Designing a nanobody against ribosome hibernation promoting factor

The target is ribosome hibernation promoting factor from Candidatus Kryptonia: MAVRITGHHVEMTEQIKNYIEKEVTRLDKFFNGIIDVEVILRQDTKHNHLKEVGIMVKVYEHKLTAKATDQDILKAFDKSLTKVEKQLIKFKDKLKSHR

The starting nanobody, numbered sequentially along its chain, is: DVQLVESGGGVVQPGGSLRLSCVASGYISSPRIVGWYRQAPGKEREKVAHIERYDRITYADSAKGRFTISRDESKNTVYLQMNSLRPEDTAAYYCRAYFAALERDYWGQGTLVTVSS

Folding the sequences together gives this model.
């Protein structure tokens, strides 16, 4: 699993980067076939006090994406991660239904 | 299937210490909240301590300074170190795991802690 974190007009502290890497690494523990994870952090173009976090997960031949906003960059990340986790759980359930 | 199993309860004298463990199995994703609750006879179940997704730890006022929550993710285990125990800490202690992606809580069956002479 490869992880890339990119910031656009957002201050990326080591604390933020380490937290994101830790949480993304936990996905690999529970979901098979994750190839790449990209996390994009940016300032919301319409609201200067809001941050946006986009997450793309490549799992087997599929691409799962989500995004969310919050005043707090880590809360925006957590919301976006929850959306991707929901998609991954649904994807995993489809794999279990194969016979 | 998610299962939480608590252990480490028992009878201890006032001022004593106990370490509770909660071993988890069957997790389908990372929980948003793991933590400990307690229920004394005749009282409502109350929060003791949480670990949340930002590694943010919170304690009930009654636990601050005496109890420490921690976890070992490699063992899927959450701990509650309880020091300076008082008779008022006598309760059934429950492990909780909340999954935001499923909007579901899971609870253990509880472990009894009795603080008496």
């Amino acid at each position: 699993m490869a992880v890339r974190i990119t910031g656009h007009h957002v201050e990326m502290t080591e604390q933020i980067k380490n937290y994101i890497e830790k949480e993304v690494t936990r996905l690999d523990k529970f979901f098979n076939g994750i190839i790449d994870v990209e996390v994009i952090l940016r300032q919301d173009t319409k609201h200067n006090h809001l941050k946006e976090v986009g997450i793309m997960v490549k799992v087997y031949e599929h691409k799962l994406t989500a995004k969310a906003t919050d005043q707090d960059i880590l809360k925006a990340f957590d919301k976006s991660l929850t959306k991707v986790e929901k998609q991954l759980i649904k994807f995993k359930d489809k794999l279990k239904s194969h016979r | 299937d998610v299962q939480l199993v608590e252990s480490g309860g028992g009878v201890v004298q006032p001022g004593g210490s106990l370490r509770l463990s909660c071993v988890a199995s069957g997790y389908i994703s990372s929980p948003r909240i793991v933590g400990w609750y307690r229920q004394a006879p005749g009282k409502e179940r109350e929060k003791v301590a949480h670990i949340e997704r930002y590694d943010r730890i919170t304690y009930a006022d009654s636990a601050k300074g005496r109890f420490t929550i921690s976890r070992d993710e490699s063992k899927n285990t959450v701990y509650l170190q309880m020091n300076s125990l008082r008779p008022e800490d006598t309760a059934a202690y429950y492990c909780r795991a909340y999954f935001a992606a499923l909007e579901r809580d899971y609870w253990g069956q509880g472990t009894l802690v009795t603080v008496s002479s």

All structures and effects described here are a model's predictions, unverified by experiment.

The first mutant changes S to D at position 29 and S to M at 30 in CDR1, plus R to W at 53 and D to E at 55 in CDR2. The binder's S29 touches target F31 and its S30 makes little contact, while R53 forms salt bridges with target D78 and E85, and D55 with K22 and R26. Predicted binding is much weaker, with no reliable pose. Losing the arginine's charge pairs may contribute.

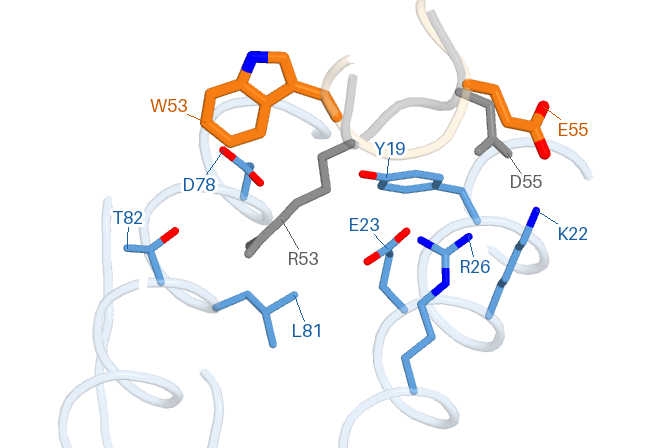
R to W at 53 and D to E at 55, overlaid on the baseline pose near target K22, R26 and D78, with old side chains gray, new ones orange and target residues blue. The close-ups each come from a single predicted structure, whose polar contacts are dashed; the text counts only contacts that most of the models share.

Next come Y to M at position 54 and A to W at 101, in CDR3. Y54 lies against target Y19, L74, K75 and D78, and A101 against E85 and K86. This mutant is predicted to bind far more weakly, and its placement is uncertain. Methionine lacks tyrosine's flat ring, and tryptophan may not fit where alanine does.

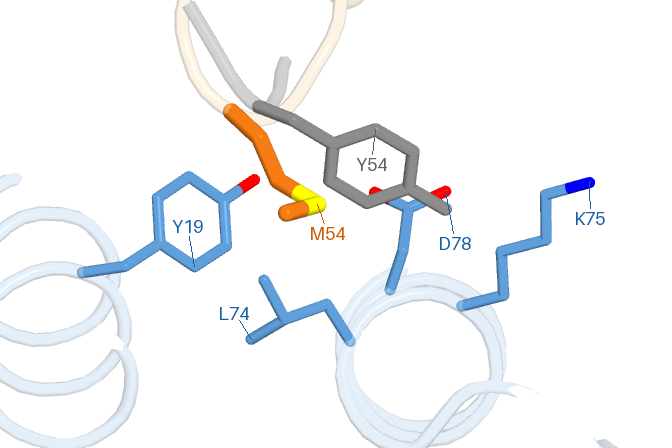
Y to M at 54, overlaid on the baseline pose by target Y19, L74, K75 and D78.

Y to Q at position 54 alters the same tyrosine, alongside A to E at 100, which grazes target T82. The model predicts weaker binding. Q54 still touches target Y19 and L74 and hydrogen-bonds to D78, while E100 meets T82. These contacts apparently do not make up for the ring's broader packing.

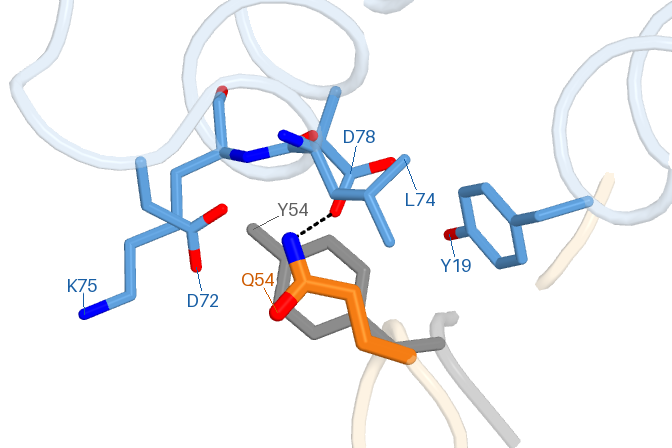
Y to Q at 54, near target Y19, L74 and D78.

In CDR1, Y to T at position 27 accompanies I to V at 28. Y27 rests on target F30, and I28 only brushes F30, F31 and I89. Binding is expected to be much weaker, and no dependable pose emerges. Removing an aromatic partner for F30 is one possible cause.

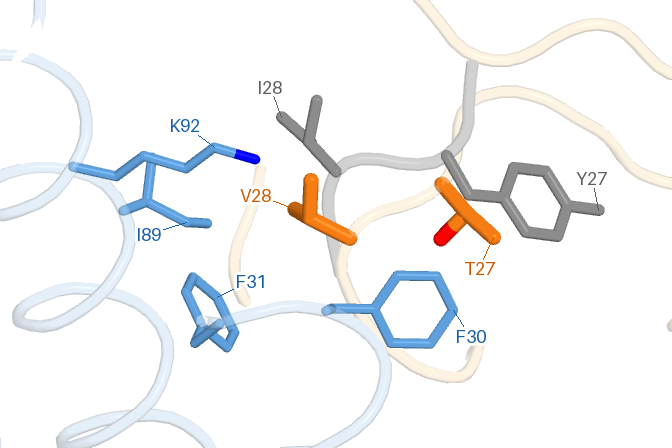
Y to T at 27 and I to V at 28, near target F30, F31 and I89.

Another mutant pairs S to W at position 29, beside target F31, with R to H at 53, which engages target D78, T82 and E85. It is predicted to bind more weakly, without a settled pose. Histidine, short and mostly neutral, probably replaces arginine poorly, and tryptophan may crowd its neighbors.

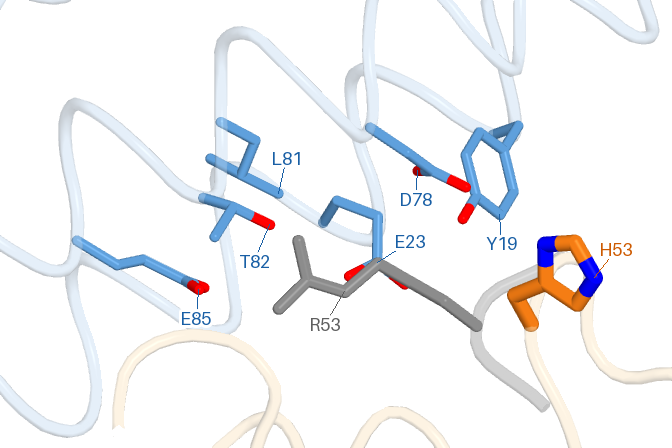
R to H at 53, near target D78, T82 and E85.

R to M at position 53 and Y to F at 54 alter the residues that both touch target D78. The prediction is weaker binding, with an uncertain pose. The ring survives, but the charge and hydroxyl are gone, and either could matter on this partly polar surface.

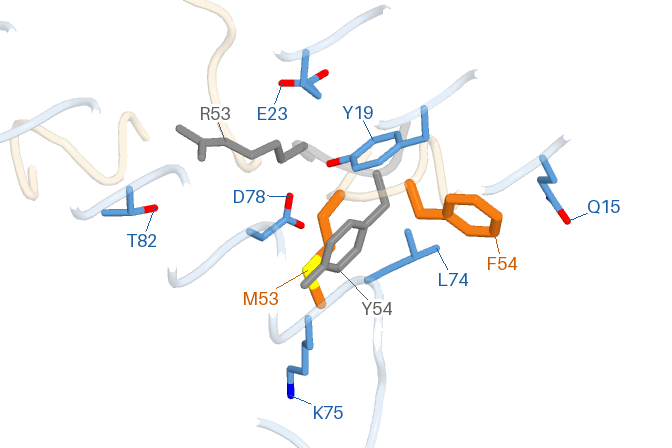
R to M at 53 and Y to F at 54, near target Y19, L74 and D78.

Y to F at position 27 and S to T at 29 alter the contacts with target F30 and F31, respectively. This mutant is predicted to bind more tightly and becomes the baseline. F27 stays on F30, while T29 keeps F31, reaches target I89 and hydrogen-bonds to E85, although the binder's R53 loses its salt bridge there. Threonine plausibly suits this mixed patch by offering both a methyl and a hydroxyl.

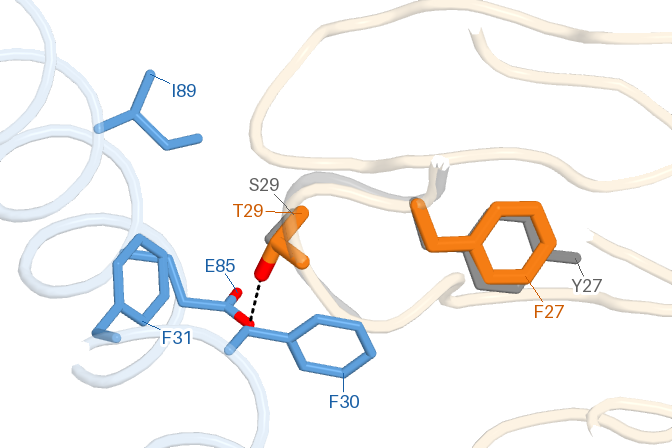
Y to F at 27 and S to T at 29, with target F30, F31, E85 and I89.

T to S at position 29 takes that methyl away, and Y to K at 54 replaces the ring lying on target Y19 and L74. Much weaker binding is predicted, with no trustworthy pose. Both mutations remove packing surface, and lysine may also be repelled by target K75.

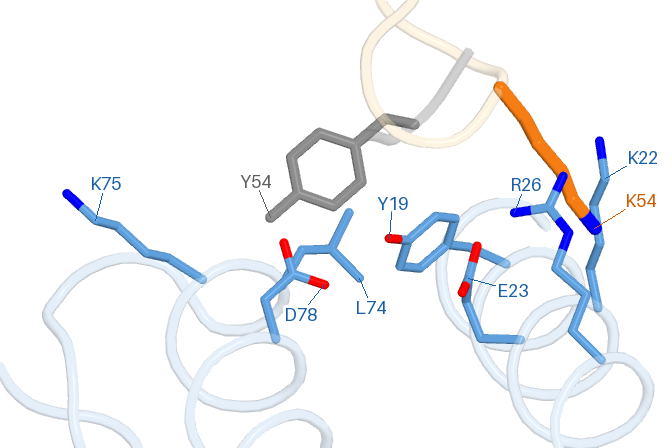
Y to K at 54, overlaid on the baseline pose near target Y19, L74 and K75.

Now take I to L at position 28 and A to L at 100. I28 currently touches target I89, whereas A100 skims T82 and K86. The mutant is expected to bind more weakly. L100 contacts T82, but L28 leaves I89, perhaps costing more than is gained.

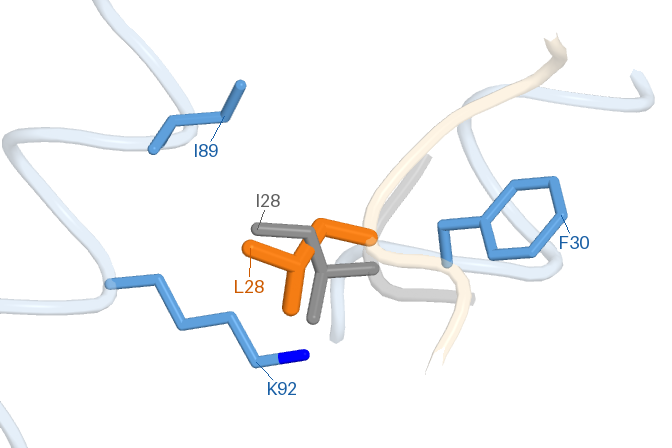
I to L at 28, near target F30, I89 and K92.

In CDR3, A to K at position 101 and L to Y at 102 replace residues resting on target E85 and I89. Modelled binding is far weaker, and the pose is unresolved. Lysine could in principle pair with E85, but target K86 is adjacent, and both replacements may be too large.

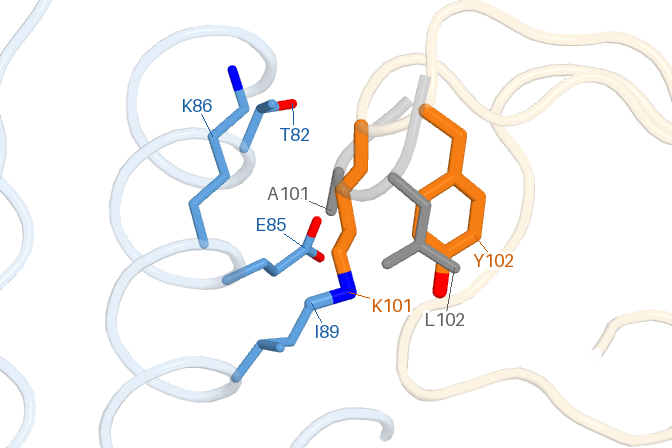
A to K at 101 and L to Y at 102, near target E85, K86 and I89.

I to P at position 28 and R to N at 32 change CDR1 residues that touch target I89 and hydrogen-bond to T82, respectively. The model predicts tighter binding, so both are carried forward. P28 makes little contact, but N32 hydrogen-bonds to target D78 as well as T82, and the binder's R53 gains contacts with Y19, E23 and L81. The shorter asparagine may let the loops settle closer, though proline could contribute.

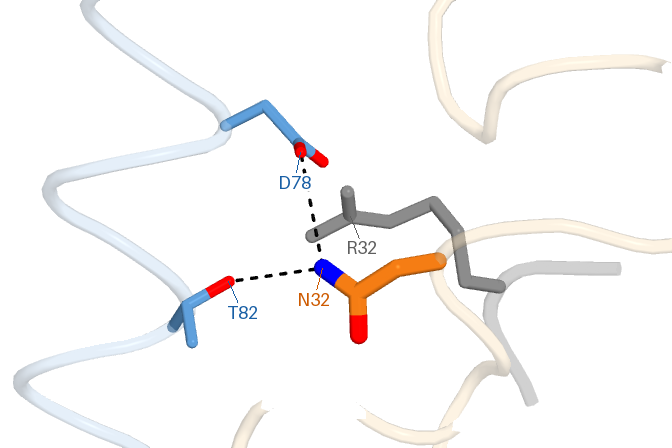
R to N at 32, with target D78 and T82.

Y to P at position 54 is then combined with L to M at 102. The tyrosine spans target Y19, L74, K75 and D78, and the leucine meets I89. Predicted binding is much weaker. P54 retains only Y19, M102 hardly reaches I89, and the binder's N32 and R53 also lose contacts, suggesting a wider loosening.

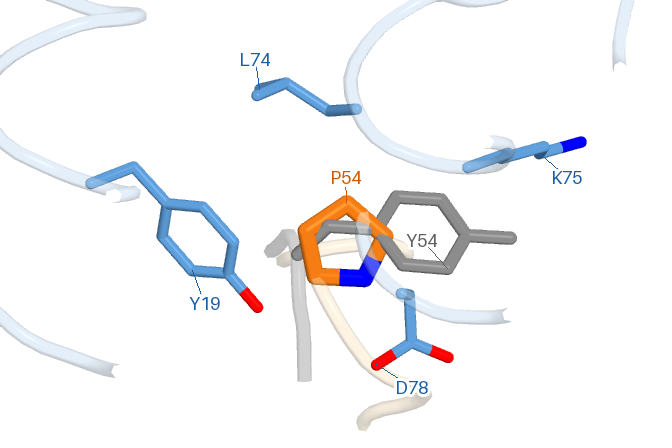
Y to P at 54, near target Y19, L74, K75 and D78.

At the same sites come Y to R at position 54 and L to F at 102. This pair is predicted to bind far more weakly. F102 keeps target I89, and R54 forms a salt bridge with D72, but no longer packs against K75 or D78. The binder's N32 loses both hydrogen bonds. New salt bridges, including others from binder R53 and D55, apparently cannot compensate for the poorer fit.

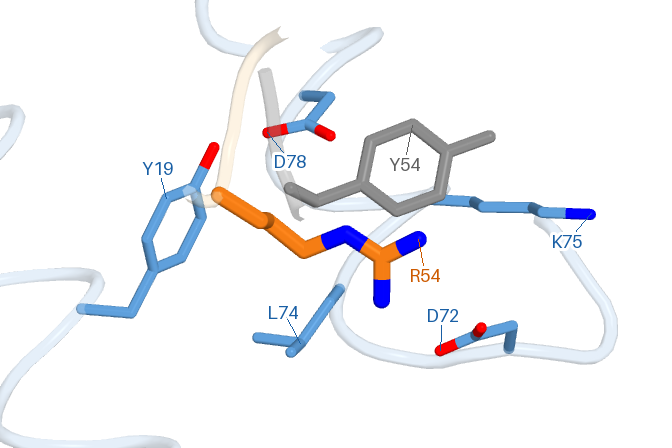
Y to R at 54, near target Y19, D72 and L74.

The next mutant carries P to V at position 28, P to F at 31, D to G at 55 and F to Y at 99. P28 brushes target F30 and F31, and the others have no consistent contact. Tighter binding is predicted, making this the baseline. Y99 now rests on target I89, and the binder's T29 and S30 gain contacts with F30 and R26, although N32 releases D78. The added packing may help, but no single mutation can be credited, and the new residues at 31 and 55 still make no lasting contact.

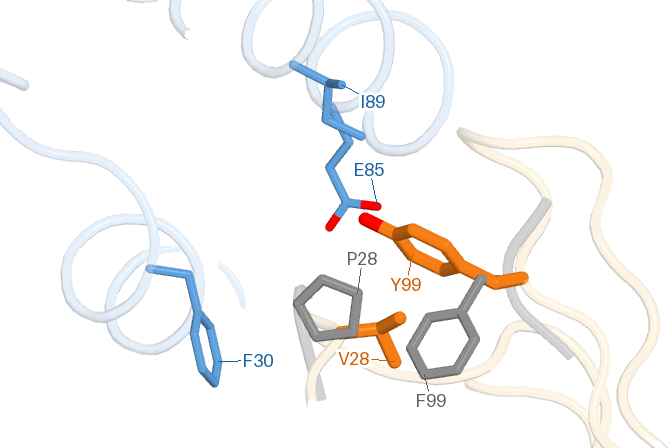
P to V at 28 and F to Y at 99, near target F30, E85 and I89.

F to E at position 27 and Y to N at 54 replace one ring now only grazing target F30 and another covering Y19, L74, K75 and D78. The result is much weaker predicted binding. N54 keeps Y19 and hydrogen-bonds to D78 but loses L74 and K75, while the binder's T29 loses target F30 and E85. Polar replacements seem to give up too much packing.

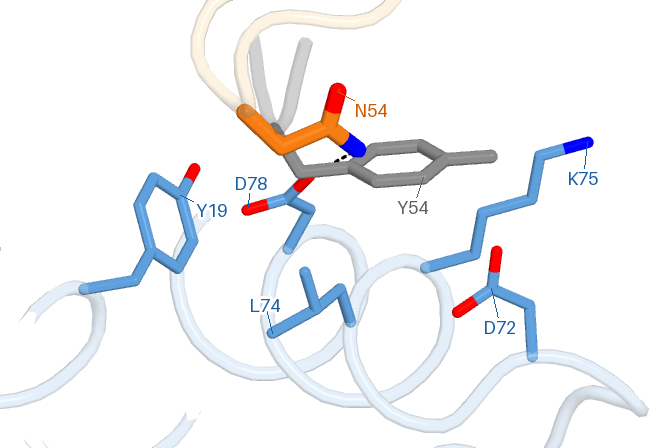
Y to N at 54, near target Y19, L74 and D78.

Consider T to I at position 29, N to K at 32, Y to K at 54 and A to G at 100. T29 and N32 hydrogen-bond to target E85 and T82, Y54 covers the patch around Y19, and A100 skims T82. This mutant is expected to bind far more weakly and has no reliable pose. Removing the threonine hydroxyl, asparagine amide and tyrosine ring together probably undermines several anchors.

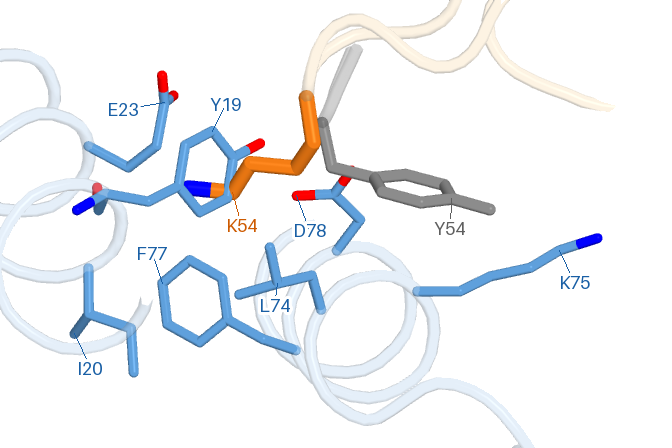
Y to K at 54, overlaid on the baseline pose near target Y19, L74 and D78.

The best design is therefore the last baseline, which has a confidently modelled interface and is predicted to bind much more tightly than the starting nanobody: DVQLVESGGGVVQPGGSLRLSCVASGFVTSFNIVGWYRQAPGKEREKVAHIERYGRITYADSAKGRFTISRDESKNTVYLQMNSLRPEDTAAYYCRAYYAALERDYWGQGTLVTVSS

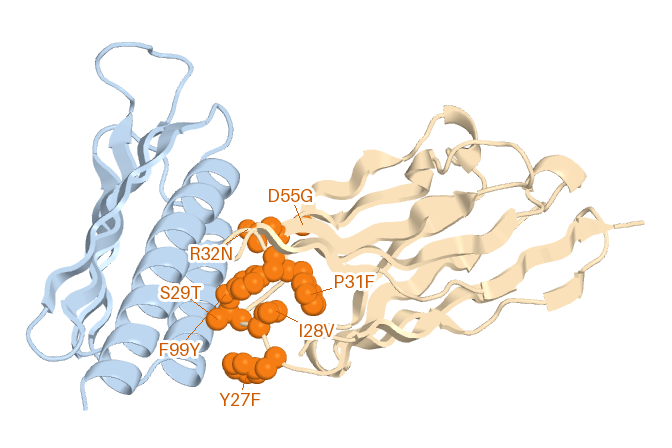
The final complex, with the target pale blue, the binder pale orange and side chains that differ from the start as orange spheres.

On this largely helical target surface, the predictions favor tyrosine at binder position 54, against target Y19, L74, K75 and D78, and arginine at 53, packing against E23, D78 and L81 and pairing with E85. Every mutant replacing either has weaker predicted binding, though each also carries other mutations. Compact polar residues suit positions 29 and 32: threonine for target F30 and E85, and asparagine for T82. The binder's S30 touches target R26, and its framework E73 supplies a negative charge for K22 and R26.

The predictions also favor an aromatic residue at 27, small alanines at 100 and 101, and Y99 and L102 against target I89. They argue against adding bulk at positions 100 to 102, and against trading the ring at 54 for extra hydrogen bonds or salt bridges.